Mutating an antibody against a Lacal_2735 family protein

The target is a Lacal_2735 family protein from Nonlabens, possibly one domain of it: MDSGKEIERVKKQIEIKEKHYTQLISKAFKVAPKDRKWSERLCSIAKELKNEIQQLRIKMEQYQEV

The starting antibody Fv, numbered sequentially along each chain: VH: EVKLQESGGGLVQPGGSMKLSCVASGFTSSNYAMSWVRQSPEKGLEWVAEIWNKANNYATHYAESVKGKFIISRDDSKSRLYLQMNSLRAEDTGIYYCVLTDYRPLYSVYWGQGTSVTVSS VL: DIQLTQSPAFMAASPGEKVTITCSVSSSDVGNDLHWYQQKSETSPKPWIYGTSNLASGVPVRFSGSGSGTSYSLTISSMEAEDAATYYCQQTMEIDPTFGGGTKLEIK

Computed backbone of the complex, before any changes:
């Protein structure tokens, strides 16, 4: 019961973060012609977010194996 | 709970210097960008400076109005943010807020209570 | 720099009235990088709406945000006394974020 509720909470976190990741990549592409350095920083932020998403997916797999 | 508390404000003569400090608690400060935002009746809310996290090599960025005058820095071991302000002018008068910027989403999530800076003869 | 113009600068509303505050953008296309803050007297600004339409934690559902291009809005479906405050918009599309001048909302 508590594991199922925690899995659903983590799934929701992943969905929100993936939306933000897509928005960051889209923004980086959009600003690149005007401000290449800002675009590179946005890509760096997106890379950090992708790593966070991967860590949450690992955490979710651990709950499911119990 | 996240708490941000500024200090170091006060009255200073034009041309003078002042250093603001912000103590952060309730989170790991190395995972966030931190900023200073000021507020005055004349100009409203105005972003001043930002310092990025360790993963982004503590990169800094300044508003044009303060470039060459202000220096932002952070000490993650003490969970502190600083703003060294030099060559102060009357237009630098205002309330200075310490702000935590969440890259994900990209907006200012936590604000301190502010510290008042007055530049007057 | 992108300039944000809020209108009206001041307004008053009776309890239960619908309130709309507008933020106009000097250049096109701040996309979803338009945010709103609430500030009450002698306190710091609080995050209120982010990404144009997402409510920050603890914000009542009577608030909503919308807009695109050069025109964005904060709407209160039914004014309550506790909603009296100054509201600021902010863009973060460019590396130099900018704020609107604020809209002071009073209760009648």
């Amino acid at each position: 019961m508590d594991s199922g509720k925690e899995i659903e909470r983590v799934k929701k976190q992943i969905e929100i973060k993936e939306k933000h990741y897509t928005q960051l990549i889209s923004k980086a592409f959009k600003v690149a012609p005007k401000d290449r350095k800002w675009s590179e920083r946005l890509c760096s932020i997106a890379k950090e977010l992708k790593n966070e998403i991967q860590q949450l997916r690992i955490k979710m797999e651990q709950y499911q194996e119990v | 709970e996240v708490k941000l508390q500024e200090s170091g404000g006060g009255l200073v003569q034009p041309g003078g210097s002042m250093k603001l400090s912000c103590v952060a608690s309730g989170f790991t400060s190395s995972n966030y960008a931190m900023s200073w935002v000021r507020q005055s009746p004349e100009k409203g809310l105005e972003w001043v400076a930002e310092i990025w996290n360790k993963a982004n090599n503590y990169a800094t960025h300044y508003a044009e109005s303060v470039k060459g005058k202000f220096i932002i820095s952070r000490d993650d071991s003490k969970s502190r943010l600083y703003l060294q302000m030099n060559s102060l002018r009357a237009e630098d008068t205002g309330i200075y807020y310490c702000v935590l910027t969440d890259y994900r989403p990209l907006y200012s999530v936590y604000w301190g209570q502010g510290t008042s800076v007055t530049v007057s003869s | 720099d992108i300039q944000l113009t809020q209108s009206p600068a001041f307004m008053a509303a009776s309890p239960g009235e619908k309130v709309t505050i507008t933020c106009s953008v000097s250049s096109s296309d701040v996309g979803n990088d338009l945010h709103w803050y609430q500030q009450k007297s002698e306190t710091s600004p609080k995050p209120w709406i982010y990404g144009t339409s997402n409510l920050a934690s603890g914000v009542p559902v009577r608030f909503s945000g919308s807009g695109s291009g050069t025109s964005y809005s904060l709407t209160i479906s039914s004014m309550e006394a506790e909603d009296a405050a100054t509201y600021y918009c902010q863009q973060t599309m460019e590396i130099d974020p900018t704020f609107g001048g604020g809209t002071k909302l009073e209760i009648k």

No experiment stands behind these structures or binding outcomes; all are computed predictions.

Q: Heavy asparagine 56 hydrogen-bonds to target Ser44. Is mutating it to glutamine an upgrade or a downgrade?

A: A predicted upgrade, and this mutant becomes the template. Gln56 only grazes target Arg41, Ser44, Ile45 and Glu48, so its contacts here do not explain the gain.

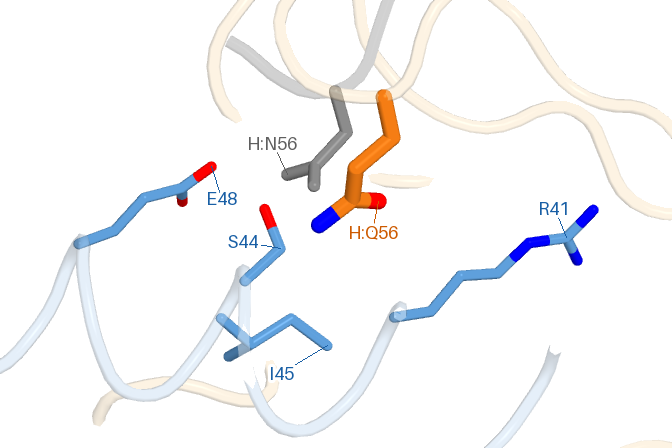
Heavy asparagine 56 to glutamine near target Arg41, Ser44, Ile45 and Glu48, with the old side chain gray, the new orange and the target blue. Throughout, dashed lines are the polar contacts of just the one model drawn; the text counts only contacts that most of the models share.

Q: How does heavy glutamine 56 to asparagine, with light glutamate 94 to valine, compare with the template? Gln56 has those faint contacts, and Glu94 brushes target Trp38.

A: It probably underperforms. Asn56 regains its bond to target Ser44, and Val94 still only brushes Trp38. Undoing the earlier gain may be responsible, though valine could contribute.

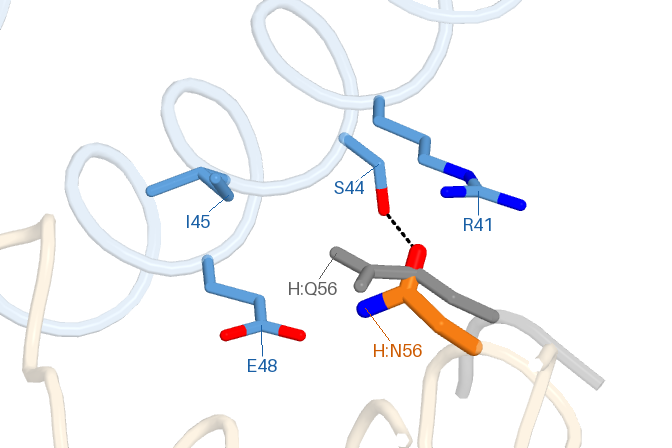
Heavy glutamine 56 to asparagine near target Arg41, Ser44 and Glu48.

Q: Would heavy arginine 104 to threonine hurt binding? Arg104 lightly touches target His20, Ile45, Glu48, Leu49 and Glu52.

A: No real effect is predicted, so the template stays. Thr104 rests against target Leu49, suggesting that a small neutral residue suffices here.

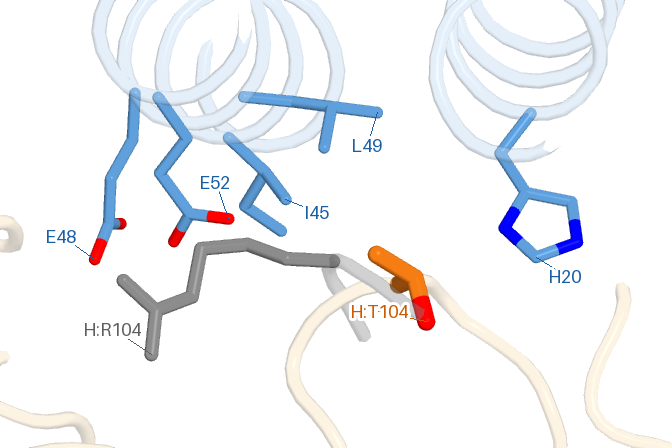
Heavy arginine 104 to threonine near target Glu48, Leu49 and Glu52.

Q: Light Asp33 forms a salt bridge with target Lys27, and light Ile95 lies against target Trp38. Is aspartate 33 to phenylalanine, with isoleucine 95 to glycine, an upgrade or a downgrade?

A: A large predicted downgrade. The mutant cannot be placed reliably on the target. Losing a charge pair, stripping a side chain from beside Trp38, or both could be the cause.

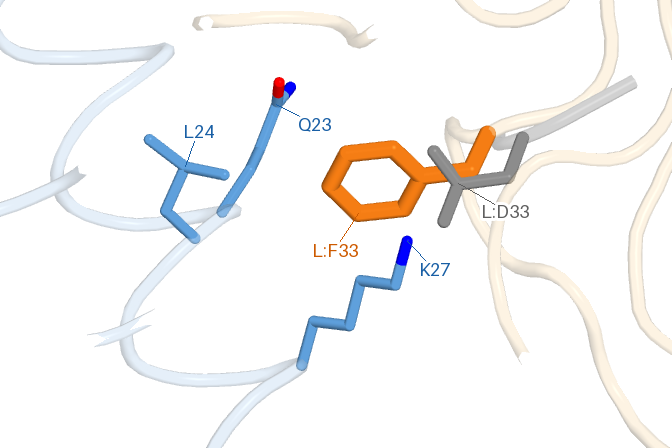
Light aspartate 33 to phenylalanine near target Gln23, Leu24 and Lys27.

Q: How does heavy proline 105 to glutamate, with light isoleucine 95 to arginine, fare? Pro105 skims target His20, while Ile95 contacts target Trp38.

A: It probably outperforms the template, and replaces it. Glu105 makes a salt bridge with target Lys17 and a backbone hydrogen bond to His20, though it sits near the like-charged Glu52. Arg95 keeps the Trp38 contact, as arginine's long, flat-tipped side chain can. Either mutation may carry the gain.

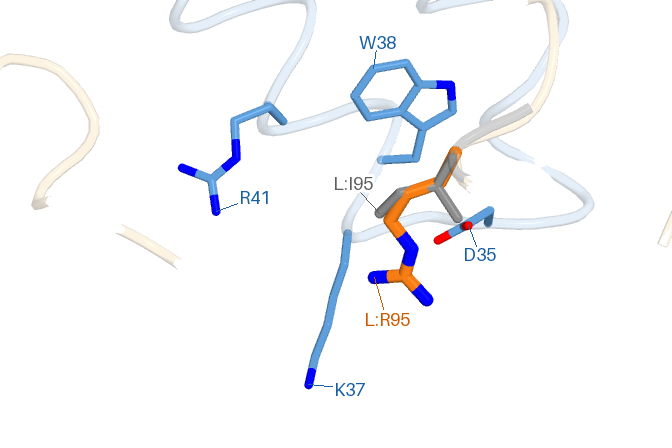
Light isoleucine 95 to arginine near target Asp35, Trp38 and Arg41.

Q: Would light glutamate 94 to arginine, with light arginine 95 to tyrosine, hurt binding? Glu94 grazes target Trp38, and Arg95 packs against it.

A: Likely no real effect, and neither is kept. Tyr95 preserves the packing. Arg94 approaches the like-charged target Lys34, while light Asp29 switches its salt bridge from target Lys30 to Lys34, perhaps compensating.

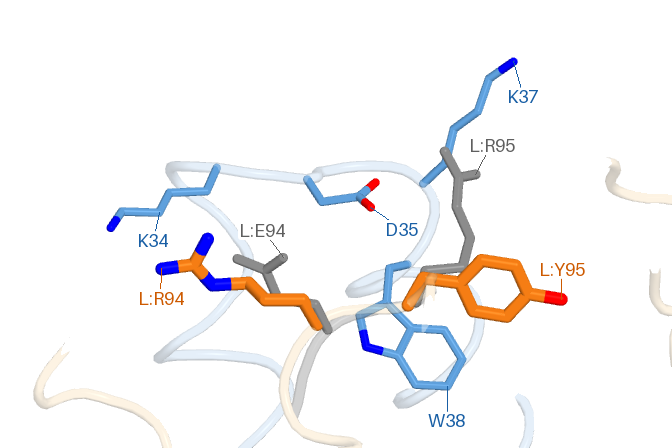
Light glutamate 94 to arginine and arginine 95 to tyrosine near target Lys34 and Trp38.

Q: Light Met93 nestles against target Lys27, Lys30 and Val31, and its backbone hydrogen-bonds to Trp38. Is methionine 93 to phenylalanine an upgrade or a downgrade?

A: Neither; a predicted sideways move, so Met93 stays. Phe93 retains all but the Lys30 contact, suggesting that another large hydrophobic residue can serve.

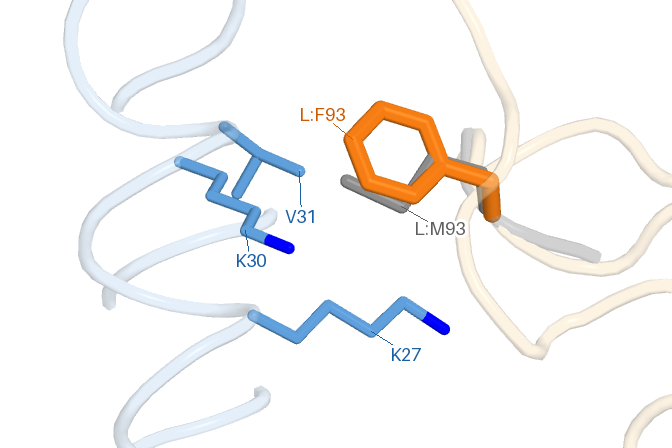
Light methionine 93 to phenylalanine near target Lys27, Lys30 and Val31.

Q: How does light methionine 93 to glutamate, at that same patch, compare with the template?

A: It probably underperforms. Glu93 gains a salt bridge with target Lys30 but stops packing against Lys27 and Val31. Covering valine and the lysines' hydrocarbon stems seems to matter more than pairing charges.

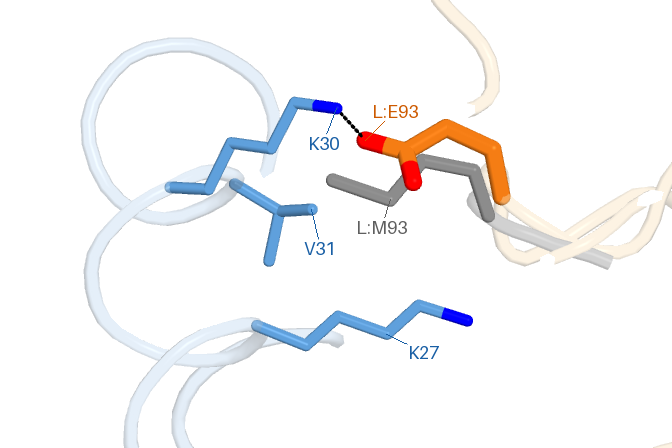
Light methionine 93 to glutamate near target Lys27, Lys30 and Val31.

Q: Would heavy asparagine 53 to serine, heavy glutamine 56 to asparagine and light arginine 95 to isoleucine hurt binding? Asn53 brushes target Glu48, Gln56 now hydrogen-bonds to target Arg41, Ser44 and Glu48, and Arg95 lies against Trp38.

A: Yes, they are predicted to hurt badly. Ser53 has no lasting contact and Asn56 only skims those three partners, though Ile95 still meets Trp38. The shorter amide plausibly cannot span the polar network, but no mutation is isolated.

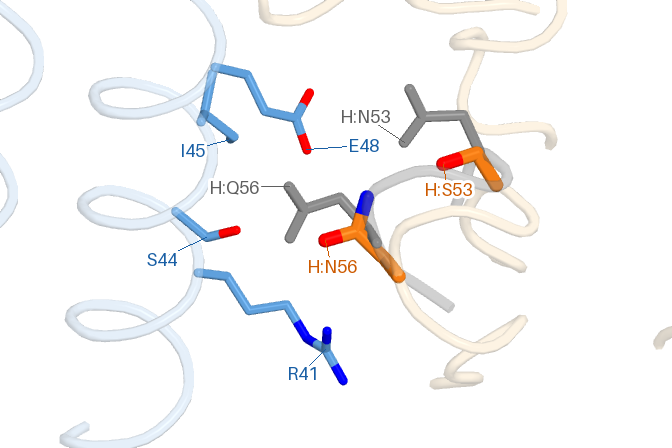
Heavy asparagine 53 to serine and glutamine 56 to asparagine near target Arg41, Ser44 and Glu48.

Q: Heavy Arg104 now rests on target Glu48 and pairs with Glu52, while light Arg95 contacts Trp38. Is arginine 104 to phenylalanine, with arginine 95 to leucine, an upgrade or a downgrade?

A: A steep predicted downgrade. Phe104 packs against target Ile45 and Leu49, and Leu95 against Trp38, but the Glu52 salt bridge disappears, as do heavy Gln56's bonds to target Arg41. The ring may disturb the fit, though leucine could share the blame.

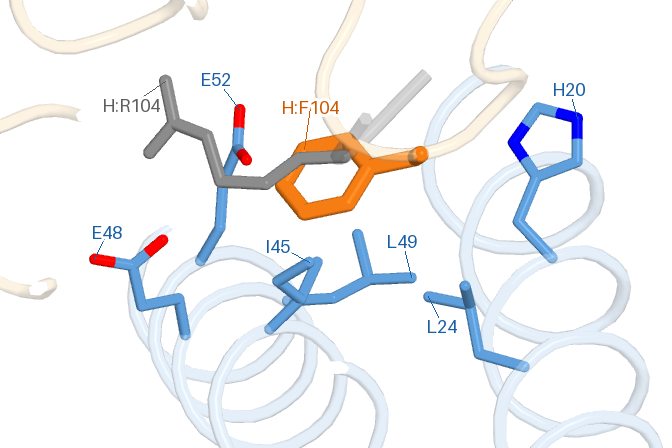
Heavy arginine 104 to phenylalanine near target Ile45, Leu49 and Glu52.

Q: How does heavy tryptophan 52 to phenylalanine fare? Trp52 presses against target Trp38, Arg41 and Ile45.

A: It probably outperforms the template, and is carried forward. Phe52 packs only against Arg41, but heavy Asn53 gains a hydrogen bond to target Glu48, and heavy Gln56 reaches Ile45 and the Ser44 backbone. The smaller ring may let its neighbours settle closer.

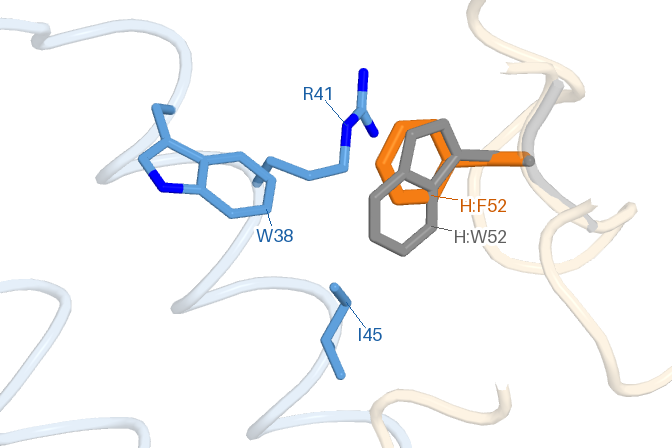
Heavy tryptophan 52 to phenylalanine near target Trp38, Arg41 and Ile45.

Q: Would heavy tyrosine 103 to isoleucine, light serine 28 to tyrosine and light aspartate 33 to glutamine hurt binding? Tyr103 lies against target Trp38 and Ile45, Ser28 hydrogen-bonds to target Lys34, and Asp33 pairs with Lys27.

A: Yes, they are predicted to hurt. Ile103 keeps Ile45 but loses Trp38, Tyr28 trades its bond for packing against target Lys30, and Gln33 turns the salt bridge into a neutral hydrogen bond. Any of these could be costly.

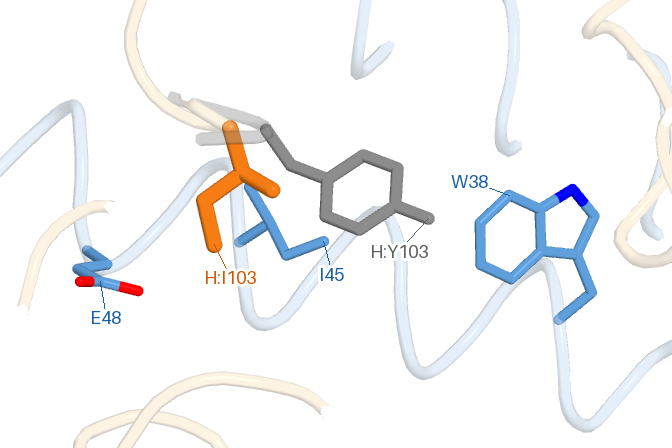
Heavy tyrosine 103 to isoleucine near target Trp38, Ile45 and Glu48.

Q: Light Glu94 just brushes target Trp38. Is glutamate 94 to glycine an upgrade or a downgrade?

A: Neither, by prediction, so Glu94 stays. Gly94 is equally peripheral, suggesting that this side chain matters little. Light Arg95 loses a salt bridge with target Asp35 at no evident cost.

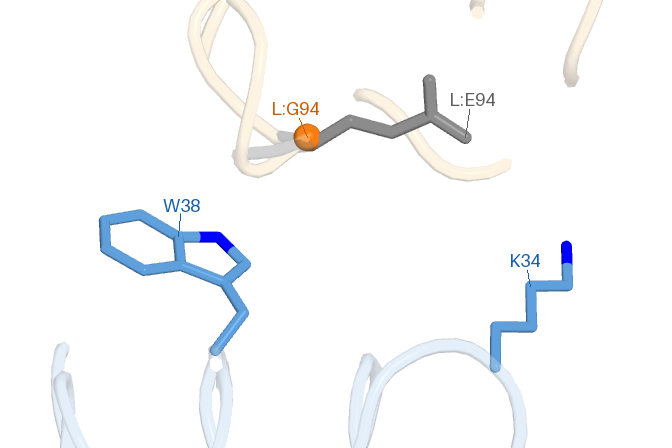
Light glutamate 94 to glycine near target Lys34 and Trp38.

Q: How do heavy asparagine 31 to lysine, arginine 104 to threonine and leucine 106 to isoleucine fare together? Asn31 has no stable contact, Arg104 pairs with target Glu52, and Leu106 grazes target His20 and Gln23.

A: This mutant probably outperforms the template, and takes its place. Lys31 takes over the Glu52 salt bridge, Thr104 packs against target Glu48 and Leu49, and Ile106 against His20. Threonine alone made no difference earlier, so the gain may come from the other two or the combination.

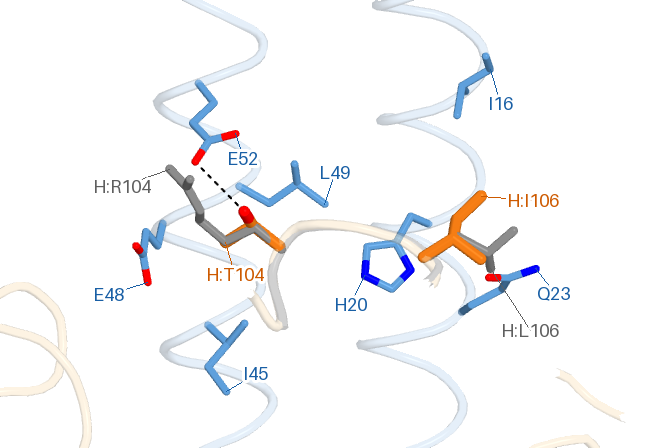
Heavy arginine 104 to threonine and leucine 106 to isoleucine near target His20, Glu48 and Leu49.

Q: Would heavy threonine 104 to tyrosine hurt binding? Thr104 sits against target Glu48 and Leu49.

A: Yes, severely, according to the prediction. Tyr104 adds a contact with target Ile45, but heavy Tyr103 loses its Trp38 packing and its backbone bond to His20. A rigid ring probably displaces the loop where flexible arginine and small threonine fit.

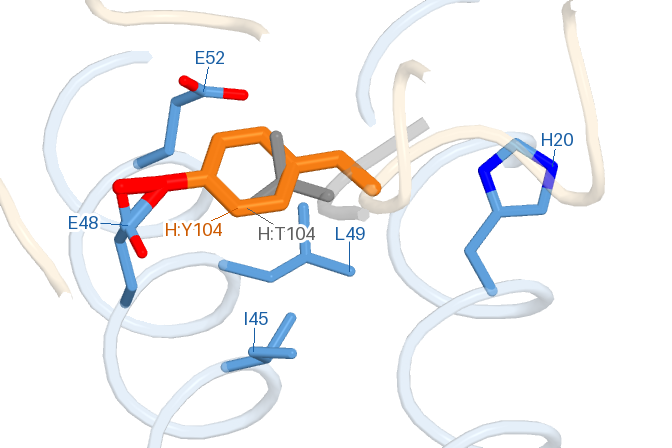
Heavy threonine 104 to tyrosine near target Ile45, Glu48 and Leu49.

Q: Heavy Ala59 skims target Arg41. Is alanine 59 to glutamate an upgrade or a downgrade?

A: Neither; a predicted sideways move, and it is not kept. Glu59 forms a salt bridge with Arg41, but heavy Phe52 loses the Trp38 contact it has in this template, possibly cancelling the benefit.

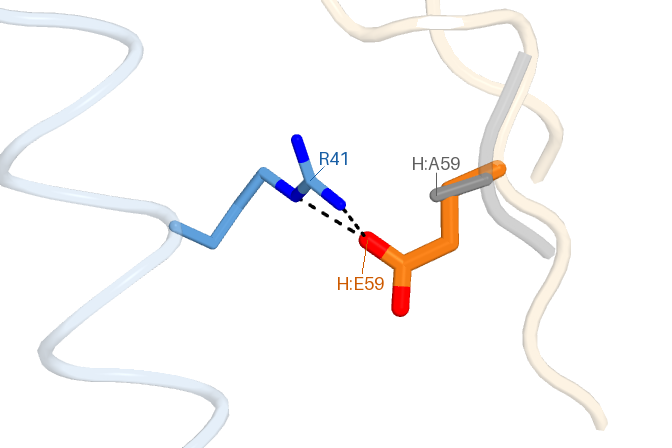
Heavy alanine 59 to glutamate near target Arg41.

The best design carries heavy Lys31, Phe52, Gln56, Thr104, Glu105 and Ile106 with light Arg95, and is predicted to bind far better than the start: VH: EVKLQESGGGLVQPGGSMKLSCVASGFTSSKYAMSWVRQSPEKGLEWVAEIFNKAQNYATHYAESVKGKFIISRDDSKSRLYLQMNSLRAEDTGIYYCVLTDYTEIYSVYWGQGTSVTVSS VL: DIQLTQSPAFMAASPGEKVTITCSVSSSDVGNDLHWYQQKSETSPKPWIYGTSNLASGVPVRFSGSGSGTSYSLTISSMEAEDAATYYCQQTMERDPTFGGGTKLEIK

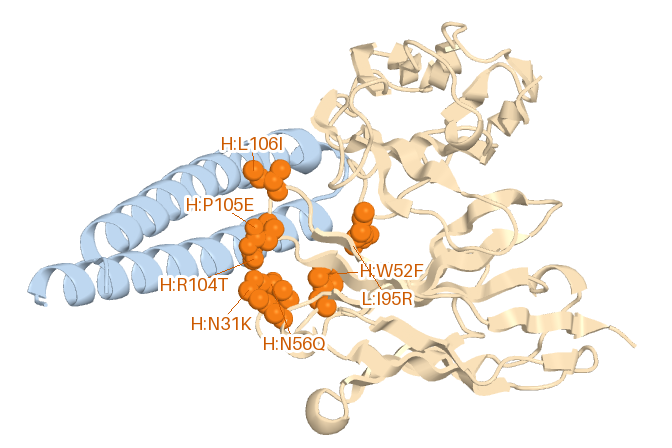
The final complex, with the target pale blue, the antibody pale orange and the mutated side chains as orange spheres.

Q: What does this target want from a binder?

A: The predictions favor surrounding target Trp38 with heavy Phe52 and Tyr103 and light Arg95, and covering target Lys27, Lys30 and Val31 with a large hydrophobic residue at light 93. Heavy 56 prefers glutamine, which reaches target Arg41, Ser44 and Glu48. Heavy Thr104 and Ile106 pack against target Leu49 and His20, respectively.

The favored design also pairs heavy Lys31 with target Glu52, heavy Glu105 with target Lys17, and light Asp29 and Asp33 with target Lys34 and Lys27, though none of these pairs is tested alone.

The predictions argue against aromatic rings at heavy 104, glutamate at light 93 and, less conclusively, removing light Asp33 or putting glycine or an aliphatic residue at light 95. They give little reason to add a salt bridge at the expense of existing packing.